Researcher: What surface does this nanobody cover on its target, a Clostridia FeS cluster biogenesis domain-containing protein?

Target: MLDWIETRPIVKALLENERNSNSGKYNGERCFLTAYQIAILVDKENPEVRGKLPIGGKGVGPDSFSRQIAWHLSQEIDGEYFEGKLEIGFFSQSGLEDFTFDGGHQPSLNEFSMFRLREI

Starting nanobody: QVQLVESGGGLVQAGGTLKLSCAASGSTEGIYIMAWYRQAPGKQRELVASIFDDDDTMYADSVKGRFTISKDNAENTLYLRMNSLKPEDTAVYYCKALRVLRGEQGVYWGQGTQVTVSS

Predicted complex (target, then binder):
């Protein structure tokens, strides 16, 4: 089982800082990240948090880092920690033959859920 | 608007079995996750199990192998089958639904059903 109390502040900081553009040339709104991307980005800077869990991806079992992140974030929608600002959406699986994430795997199942912390 | 009503709670001896139901009504289109939570006196509400719209399930470590979450889409009803019950499972059990449809998201809770496991 993922240690969500330890992991949650790292995920929150990631969602707070992920924007479409910081250059001022494009829309600078906070982006949605898929649960799979969140897992990859958290693991890159915080590998101890994932521990022995597989990161996730197609063909990986249900107890992966990415799937547990998706599960916990989905339960936090009405929670106080994210102050009601957590939004959920769904990344389409259509047309993804030329689309890969770090690690060369594609998301599956609830790893296609995506999350953003909206600004007021 | 989604209404959730739990039933099936009661008093049971340790080692026993109980099946909880949660009937969903109202605007049930777009329910993405349904879940069971529980709250023991003086403790925070904790997640027990969840089921996604594609039937994927997740369980808290404390109940894995003992509890089974399921749903009946035709009846709009969520279930929790609880086997090998322990006194530590004593709590009010709550049903929760997350609905996501047409750019809106809503979280709905039932009023809860008491489960008491005696030694």
């Amino acid at each position: 089982m993922l240690d969500w109390i330890e992991t949650r502040p790292i995920v929150k900081a990631l969602l707070e800082n992920e924007r479409n553009s910081n250059s001022g040339k494009y829309n600078g709104e906070r982006c949605f990240l898929t649960a799979y991307q969140i897992a990859i980005l958290v693991d890159k800077e915080n590998p101890e948090v994932r521990g022995k869990l597989p990161i996730g991806g197609k063909g990986v079992g249900p107890d992966s880092f990415s799937r547990q992140i998706a599960w916990h974030l989905s339960q936090e929608i009405d929670g106080e920690y994210f102050e009601g600002k957590l939004e959920i959406g769904f990344f389409s699986q259509s047309g993804l033959e030329d689309f890969t994430f770090d690690g060369g795997h594609q998301p599956s199942l609830n790893e296609f859920s995506m999350f953003r912390l909206r600004e007021i | 608007q989604v209404q959730l009503v739990e039933s099936g709670g009661g008093l049971v001896q340790a080692g026993g079995t109980l099946k909880l139901s949660c009937a969903a009504s109202g605007s049930t289109e777009g329910i993405y996750i349904m879940a069971w939570y529980r709250q023991a006196p003086g403790k925070q509400r904790e997640l027990v199990a969840s089921i996604f719209d594609d039937d994927d399930t997740m369980y808290a470590d404390s109940v894995k192998g003992r509890f089974t979450i399921s749903k009946d889409n035709a009846e709009n009803t969520l279930y929790l089958r609880m086997n090998s019950l322990k006194p530590e499972d004593t709590a009010v059990y709550y049903c929760k639904a997350l609905r996501v449809l047409r750019g809106e998201q809503g979280v709905y809770w039932g009023q809860g059903t008491q489960v008491t496991v005696s030694s």

Modeller: It covers a helical face bearing the target's Trp71, Gln75 and Ile77, a strand carrying Ile88 and Phe90, and nearby Asp78 and Asn110. Numbering is sequential along each chain, without an antibody scheme. All structures and effects on binding here are computed estimates, not measurements.

Researcher: In the binder, phenylalanine 52 to glutamate: keep or toss?

Modeller: Either; predicted binding is about the same, so the parent sequence stays. In CDR2, the ring rests against the target's Trp71 and Asn110, while glutamate only grazes Asn110. That packing apparently contributes little.

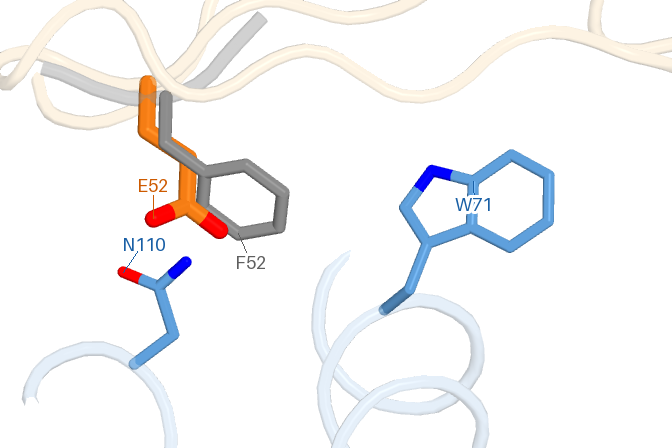
Phenylalanine 52 to glutamate, with the old side chain gray, the new one orange, and target Trp71 and Asn110 blue. Here and below, any dashes link polar atoms that lie close in one sampled model; the discussion ignores those that don't recur across predictions.

Researcher: Would serine 50 to phenylalanine make binding weaker or stronger?

Modeller: Weaker, by prediction. This CDR2 serine hydrogen-bonds to target Trp71. A bulky ring cannot make the same bond, but its placement is too uncertain to say more.

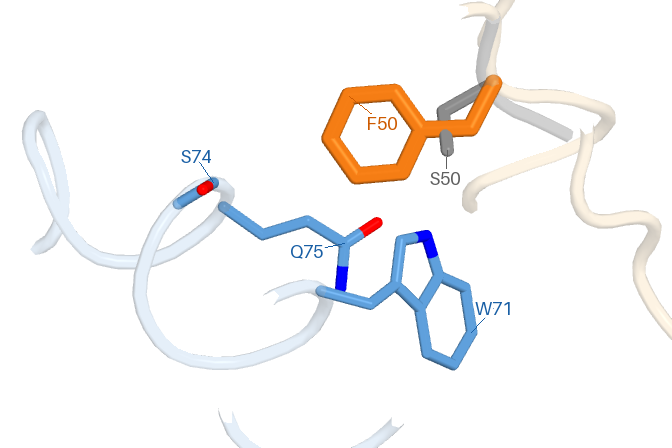
Serine 50 to phenylalanine, near target Trp71, Ser74 and Gln75.

Researcher: With valine 107 to proline, is the binder less sticky?

Modeller: Yes, far less, as modelled. This CDR3 valine sits against target Ile77 and Asp78. Proline might distort the backbone there, though the candidate has no reliable structure.

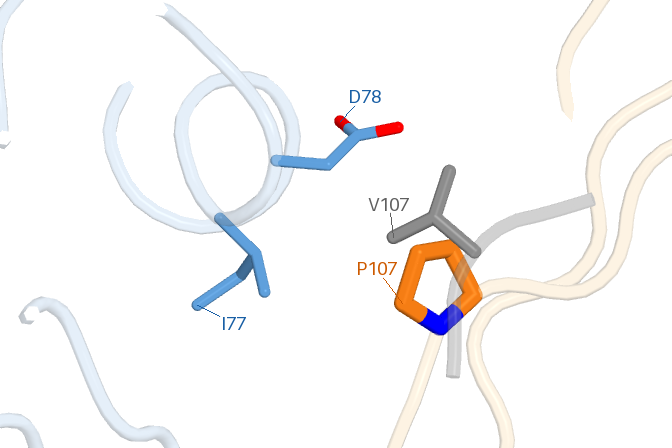
Valine 107 to proline, beside target Ile77 and Asp78.

Researcher: Would tyrosine 32 to arginine plus valine 100 to proline disrupt binding?

Modeller: No, predicted binding looks undisturbed, and the parent sequence stays. Arginine in CDR1 keeps target Phe90 but loses Ile88, while proline in CDR3 retains both. Elsewhere, new contacts with target Phe90 and Leu109 may offset one lost with Trp71.

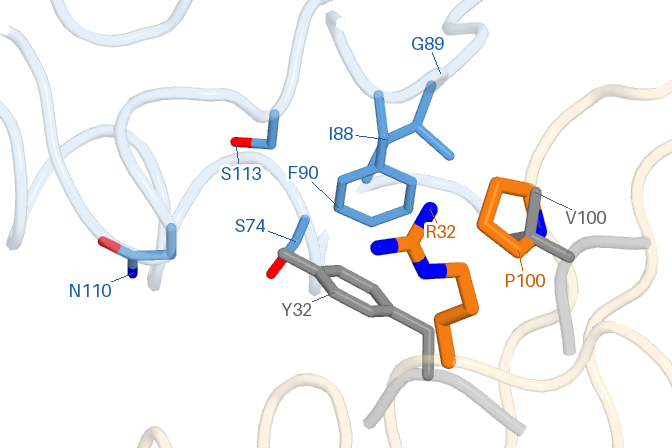
Tyrosine 32 to arginine and valine 100 to proline, near target Ile88 and Phe90.

Researcher: Does isoleucine 33 to proline with serine 50 to isoleucine reduce binding?

Modeller: Yes, it reduces predicted binding. Position 33 in CDR1 remains marginal, while position 50 trades its hydrogen bond to target Trp71 for packing against Gln75. Binder Tyr32 also leaves the strand, and Phe52 loses target Trp71. Neither replacement can be blamed alone.

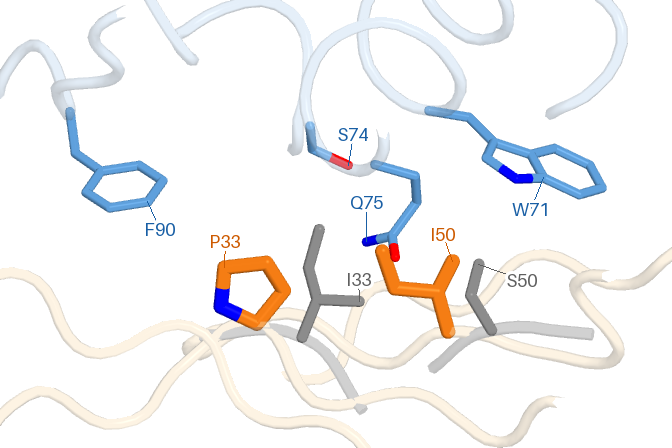
Isoleucine 33 to proline and serine 50 to isoleucine, near target Trp71, Gln75 and Phe90.

Researcher: Threonine 57 to alanine with glycine 106 to serine: keep or toss?

Modeller: Keep; predicted binding improves, and both enter the parent sequence. Ala57 in CDR2 merely brushes target Pro62, and Ser106 in CDR3, like both original residues, makes no lasting contact. However, binder Met58 gains target Pro62 and binder Gln105 gains target Ile77, suggesting an indirect benefit from either or both.

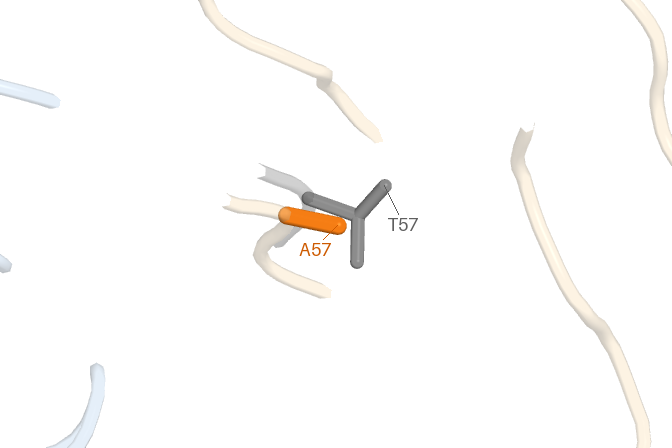
Threonine 57 to alanine, with no target residue close enough to draw.

Researcher: Would tyrosine 32 to tryptophan plus tyrosine 59 to methionine weaken or strengthen binding?

Modeller: Probably neither; the predictions are roughly equal, so the parent sequence stands. Tryptophan keeps target Phe90, though it and binder Val100 lose target Ile88. Position 59 in CDR2 only skims target Trp71 either way.

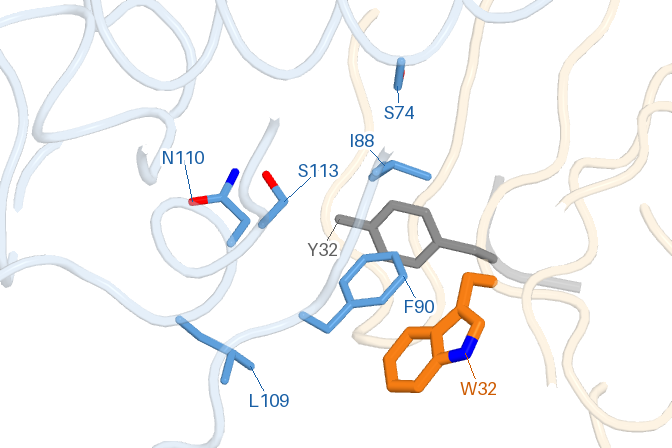
Tyrosine 32 to tryptophan, near target Ile88 and Phe90.

Researcher: With isoleucine 33 to phenylalanine and valine 100 to lysine, is the binder less sticky?

Modeller: Yes, it is expected to be. Phenylalanine presses on target Ser74 and Gln75, which isoleucine hardly reaches. Lysine keeps target Phe90, forms a salt bridge with Glu87 and swaps Ile88 packing for a backbone hydrogen bond. But binder Tyr37 and Lys96 lose contacts with target Gln75, and binder Leu98 leaves target Ile77, perhaps outweighing those gains.

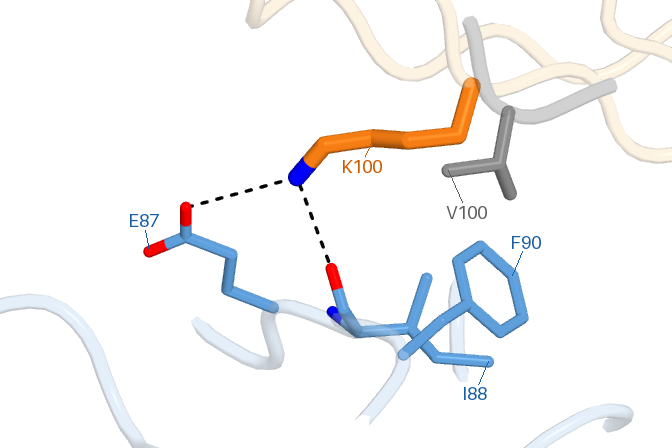
Valine 100 to lysine, beside target Glu87, Ile88 and Phe90.

Researcher: Would phenylalanine 52 to tyrosine disrupt binding?

Modeller: No, it greatly enhances predicted binding and joins the parent sequence. Both rings lie against target Asn110, but tyrosine adds a hydrogen bond to it. The likely advantage is a hydroxyl held by a rigid ring next to a polar partner.

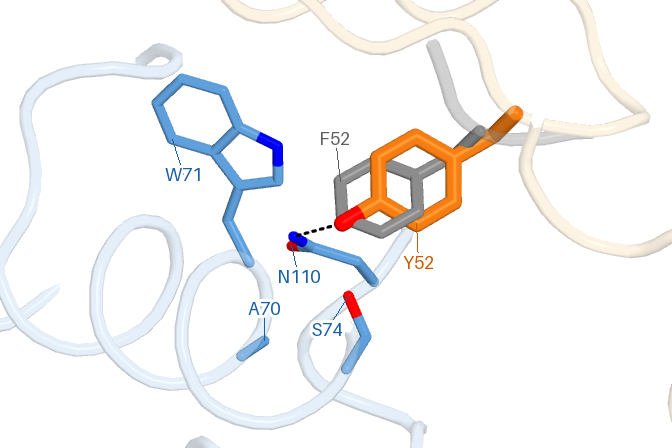
Phenylalanine 52 to tyrosine, near target Trp71 and Asn110.

Researcher: Does tyrosine 59 to threonine reduce binding?

Modeller: Yes, computed binding falls. Both residues only graze target Trp71, so the contacts leave this unexplained.

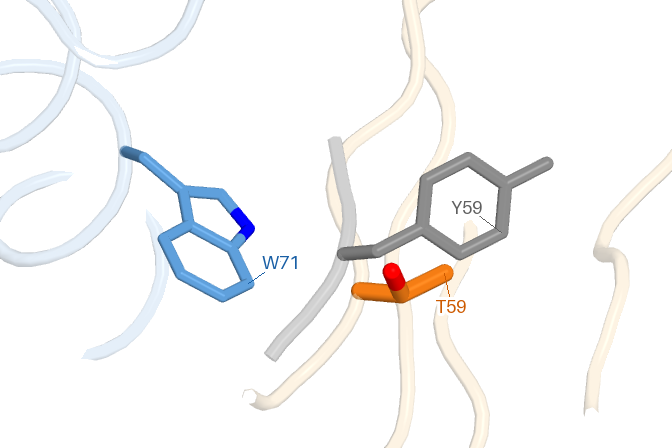
Tyrosine 59 to threonine, near target Trp71.

Researcher: Tyrosine 32 to phenylalanine with serine 50 to proline: keep or toss?

Modeller: Toss; predicted binding worsens sharply. Proline still touches target Trp71 but lacks serine's hydrogen bond, and may strain the backbone. Binder positions 32 and 100 also lose target Ile88, so the causes are entangled.

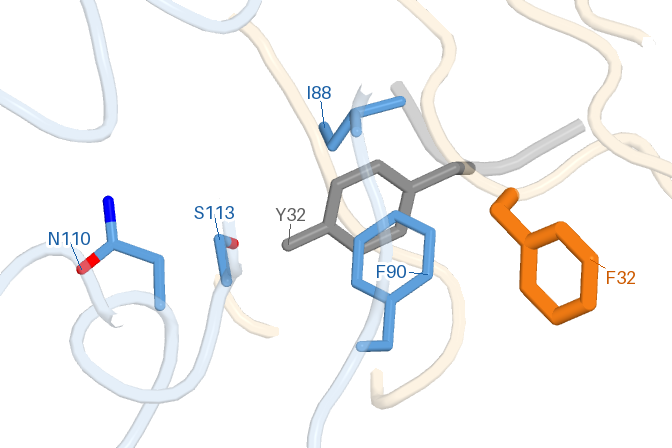
Tyrosine 32 to phenylalanine, near target Ile88 and Phe90.

Researcher: Would serine 50 to glutamine make binding weaker or stronger?

Modeller: Weaker, the prediction says. Glutamine lies against target Trp71 and Gln75 and hydrogen-bonds to Ser74 and Gln75, yet loses the bond to Trp71. Serine's small size and particular bond seem to matter more than extra contacts.

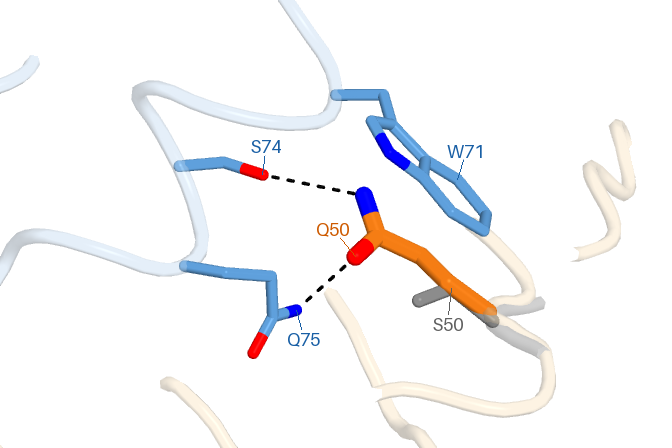
Serine 50 to glutamine, beside target Trp71, Ser74 and Gln75.

Researcher: With leucine 98 to glycine, does the binder become less sticky?

Modeller: Yes, much less, as computed. This CDR3 leucine covers target Ile77, whereas glycine has no side chain to offer. Binder Tyr52 also loses its hydrogen bond and Val100 its contact with target Ile88, so leucine probably supports the wider interface.

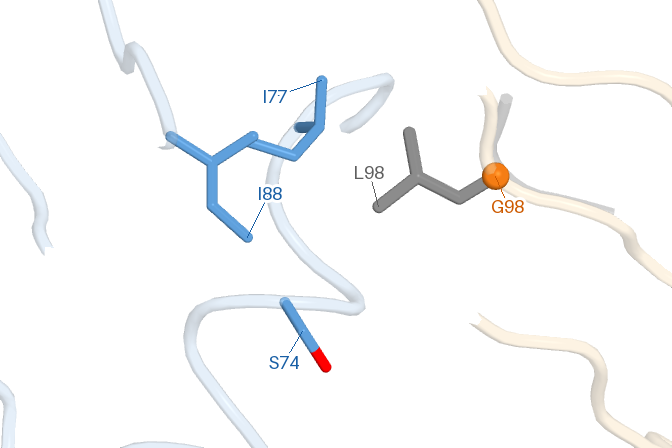
Leucine 98 to glycine, near target Ser74, Ile77 and Ile88.

Researcher: Would glutamine 105 to glycine disrupt binding?

Modeller: Yes, predicted binding is severely disrupted. This CDR3 glutamine leans on target Ile77 and hydrogen-bonds to the backbone of Leu86 and Ile88, a good use of an amide that both donates and accepts. Glycine loses that grip, and binder Glu104 ends up near target Glu87, where like charges may repel.

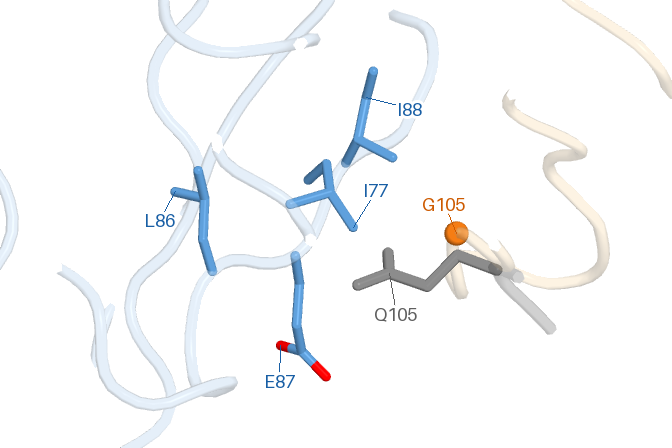
Glutamine 105 to glycine, beside target Ile77, Leu86, Glu87 and Ile88.

Researcher: Does tyrosine 32 to phenylalanine with tyrosine 52 to glutamate reduce binding?

Modeller: Yes, modelled binding drops steeply. Binder Phe32 preserves the strand contacts, but Glu52 loses target Asn110, and binder Met58 slips off target Pro62 and Arg67. That fits the value of Tyr52 seen earlier, although this candidate does not isolate it.

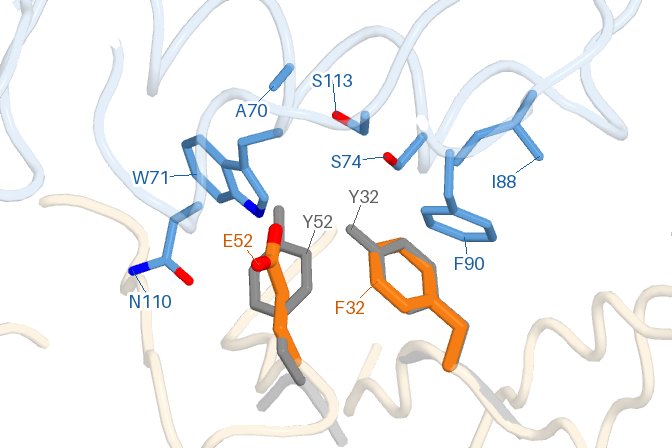
Tyrosine 32 to phenylalanine and tyrosine 52 to glutamate, near target Trp71, Phe90 and Asn110.

Researcher: Isoleucine 33 to arginine with valine 107 to glycine: keep or toss?

Modeller: Toss; expected binding is far worse. Arginine, like isoleucine, hardly engages the target, while glycine gives up valine's packing against target Ile77 and Asp78. Hydrogen bonds from binder Tyr52 and Trp109 to target Asn110 and Asp78 also vanish. Either replacement could contribute.

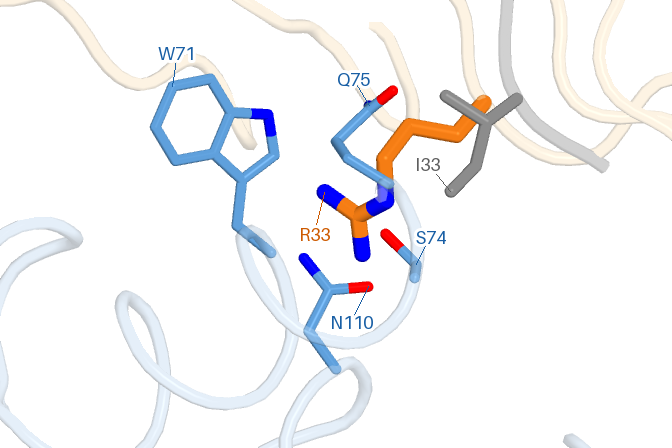
Isoleucine 33 to arginine, near target Trp71, Ser74 and Gln75.

Researcher: Would methionine 58 to isoleucine plus valine 100 to isoleucine weaken or strengthen binding?

Modeller: Weaken it greatly, by prediction. Methionine in CDR2 spans target Pro62, Arg67, Gln68 and Trp71; isoleucine reaches only Trp71. Position 100 keeps its strand contacts, though it may still share the blame.

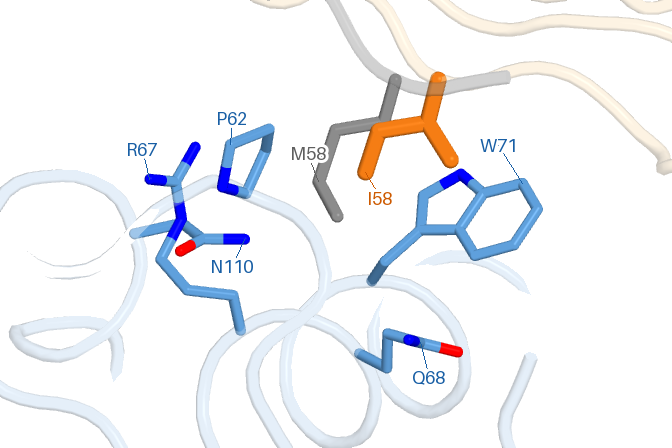
Methionine 58 to isoleucine, near target Pro62, Arg67, Gln68 and Trp71.

Researcher: With methionine 58 to leucine alone, is the binder less sticky?

Modeller: Yes, less sticky, as modelled. Leucine likewise retains only target Trp71. Methionine's long, flexible, unbranched chain apparently follows this surface better than branched ones do.

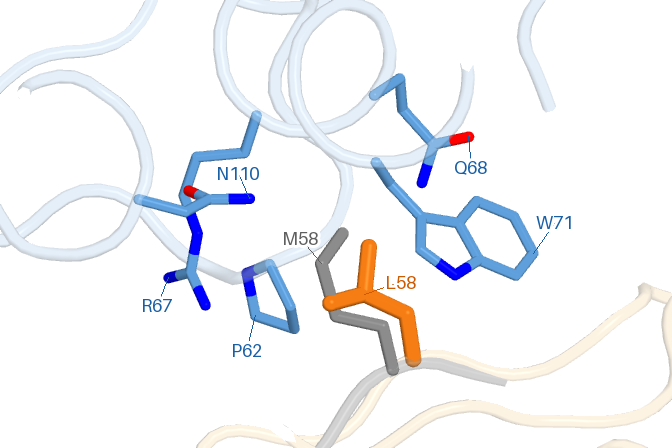
Methionine 58 to leucine, near target Pro62, Arg67, Gln68 and Trp71.

Researcher: Would alanine 35 to serine disrupt binding?

Modeller: No, it enhances predicted binding and is carried forward. Alanine in CDR1 scarcely meets target Gln75, while serine hydrogen-bonds to it, probably satisfying a polar partner with little added bulk.

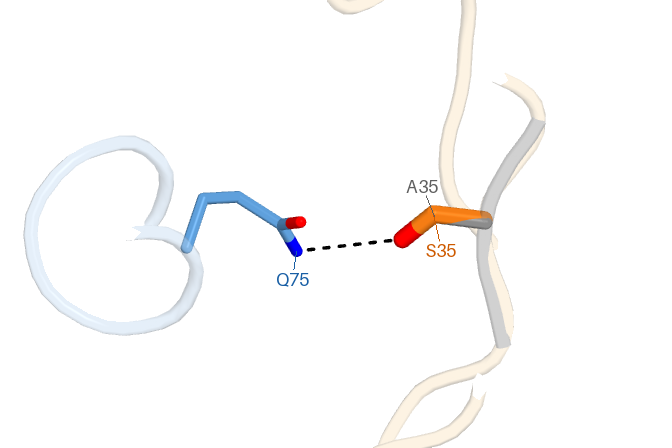
Alanine 35 to serine, beside target Gln75.

Researcher: Which candidate is best overall?

Modeller: The one combining alanine 35 to serine, phenylalanine 52 to tyrosine, threonine 57 to alanine and glycine 106 to serine. It is predicted to bind far better than the starting nanobody, with a confidently modelled interface.

Final nanobody: QVQLVESGGGLVQAGGTLKLSCAASGSTEGIYIMSWYRQAPGKQRELVASIYDDDDAMYADSVKGRFTISKDNAENTLYLRMNSLKPEDTAVYYCKALRVLRGEQSVYWGQGTQVTVSS

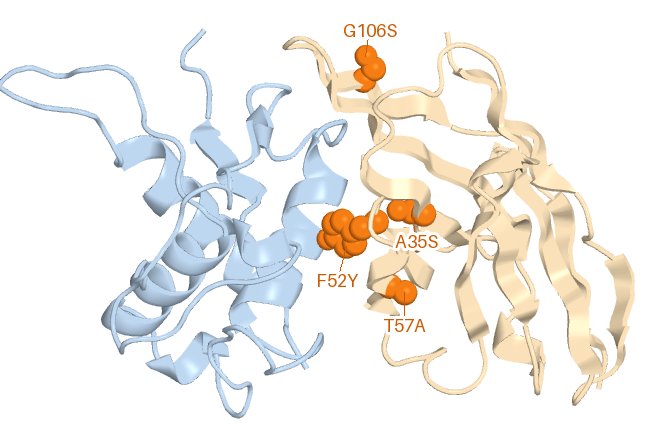
The final complex, with the target pale blue, the binder pale orange and the replaced side chains as orange spheres.

Researcher: What does this target want from a binder?

Modeller: The predictions favor well-placed hydrogen bonds: small serines at binder positions 35 and 50 for target Gln75 and Trp71, tyrosine at 52 for target Asn110, and glutamine at 105 for the strand backbone. They also favor flexible methionine at 58, and hydrophobic leucine at 98 and valine at 107 around target Ile77. Binder Tyr37, Lys96 and Trp109 add polar contacts around target Gln75 and Asp78, but are never varied.

Binder positions 32 and 100 cover target Phe90 and tolerate some variety. The predictions argue against larger residues or proline at 50, branched chains at 58, threonine at 59, glycine at the CDR3 contact positions and proline at 107, and against gaining new contacts at the expense of those along the target's helix.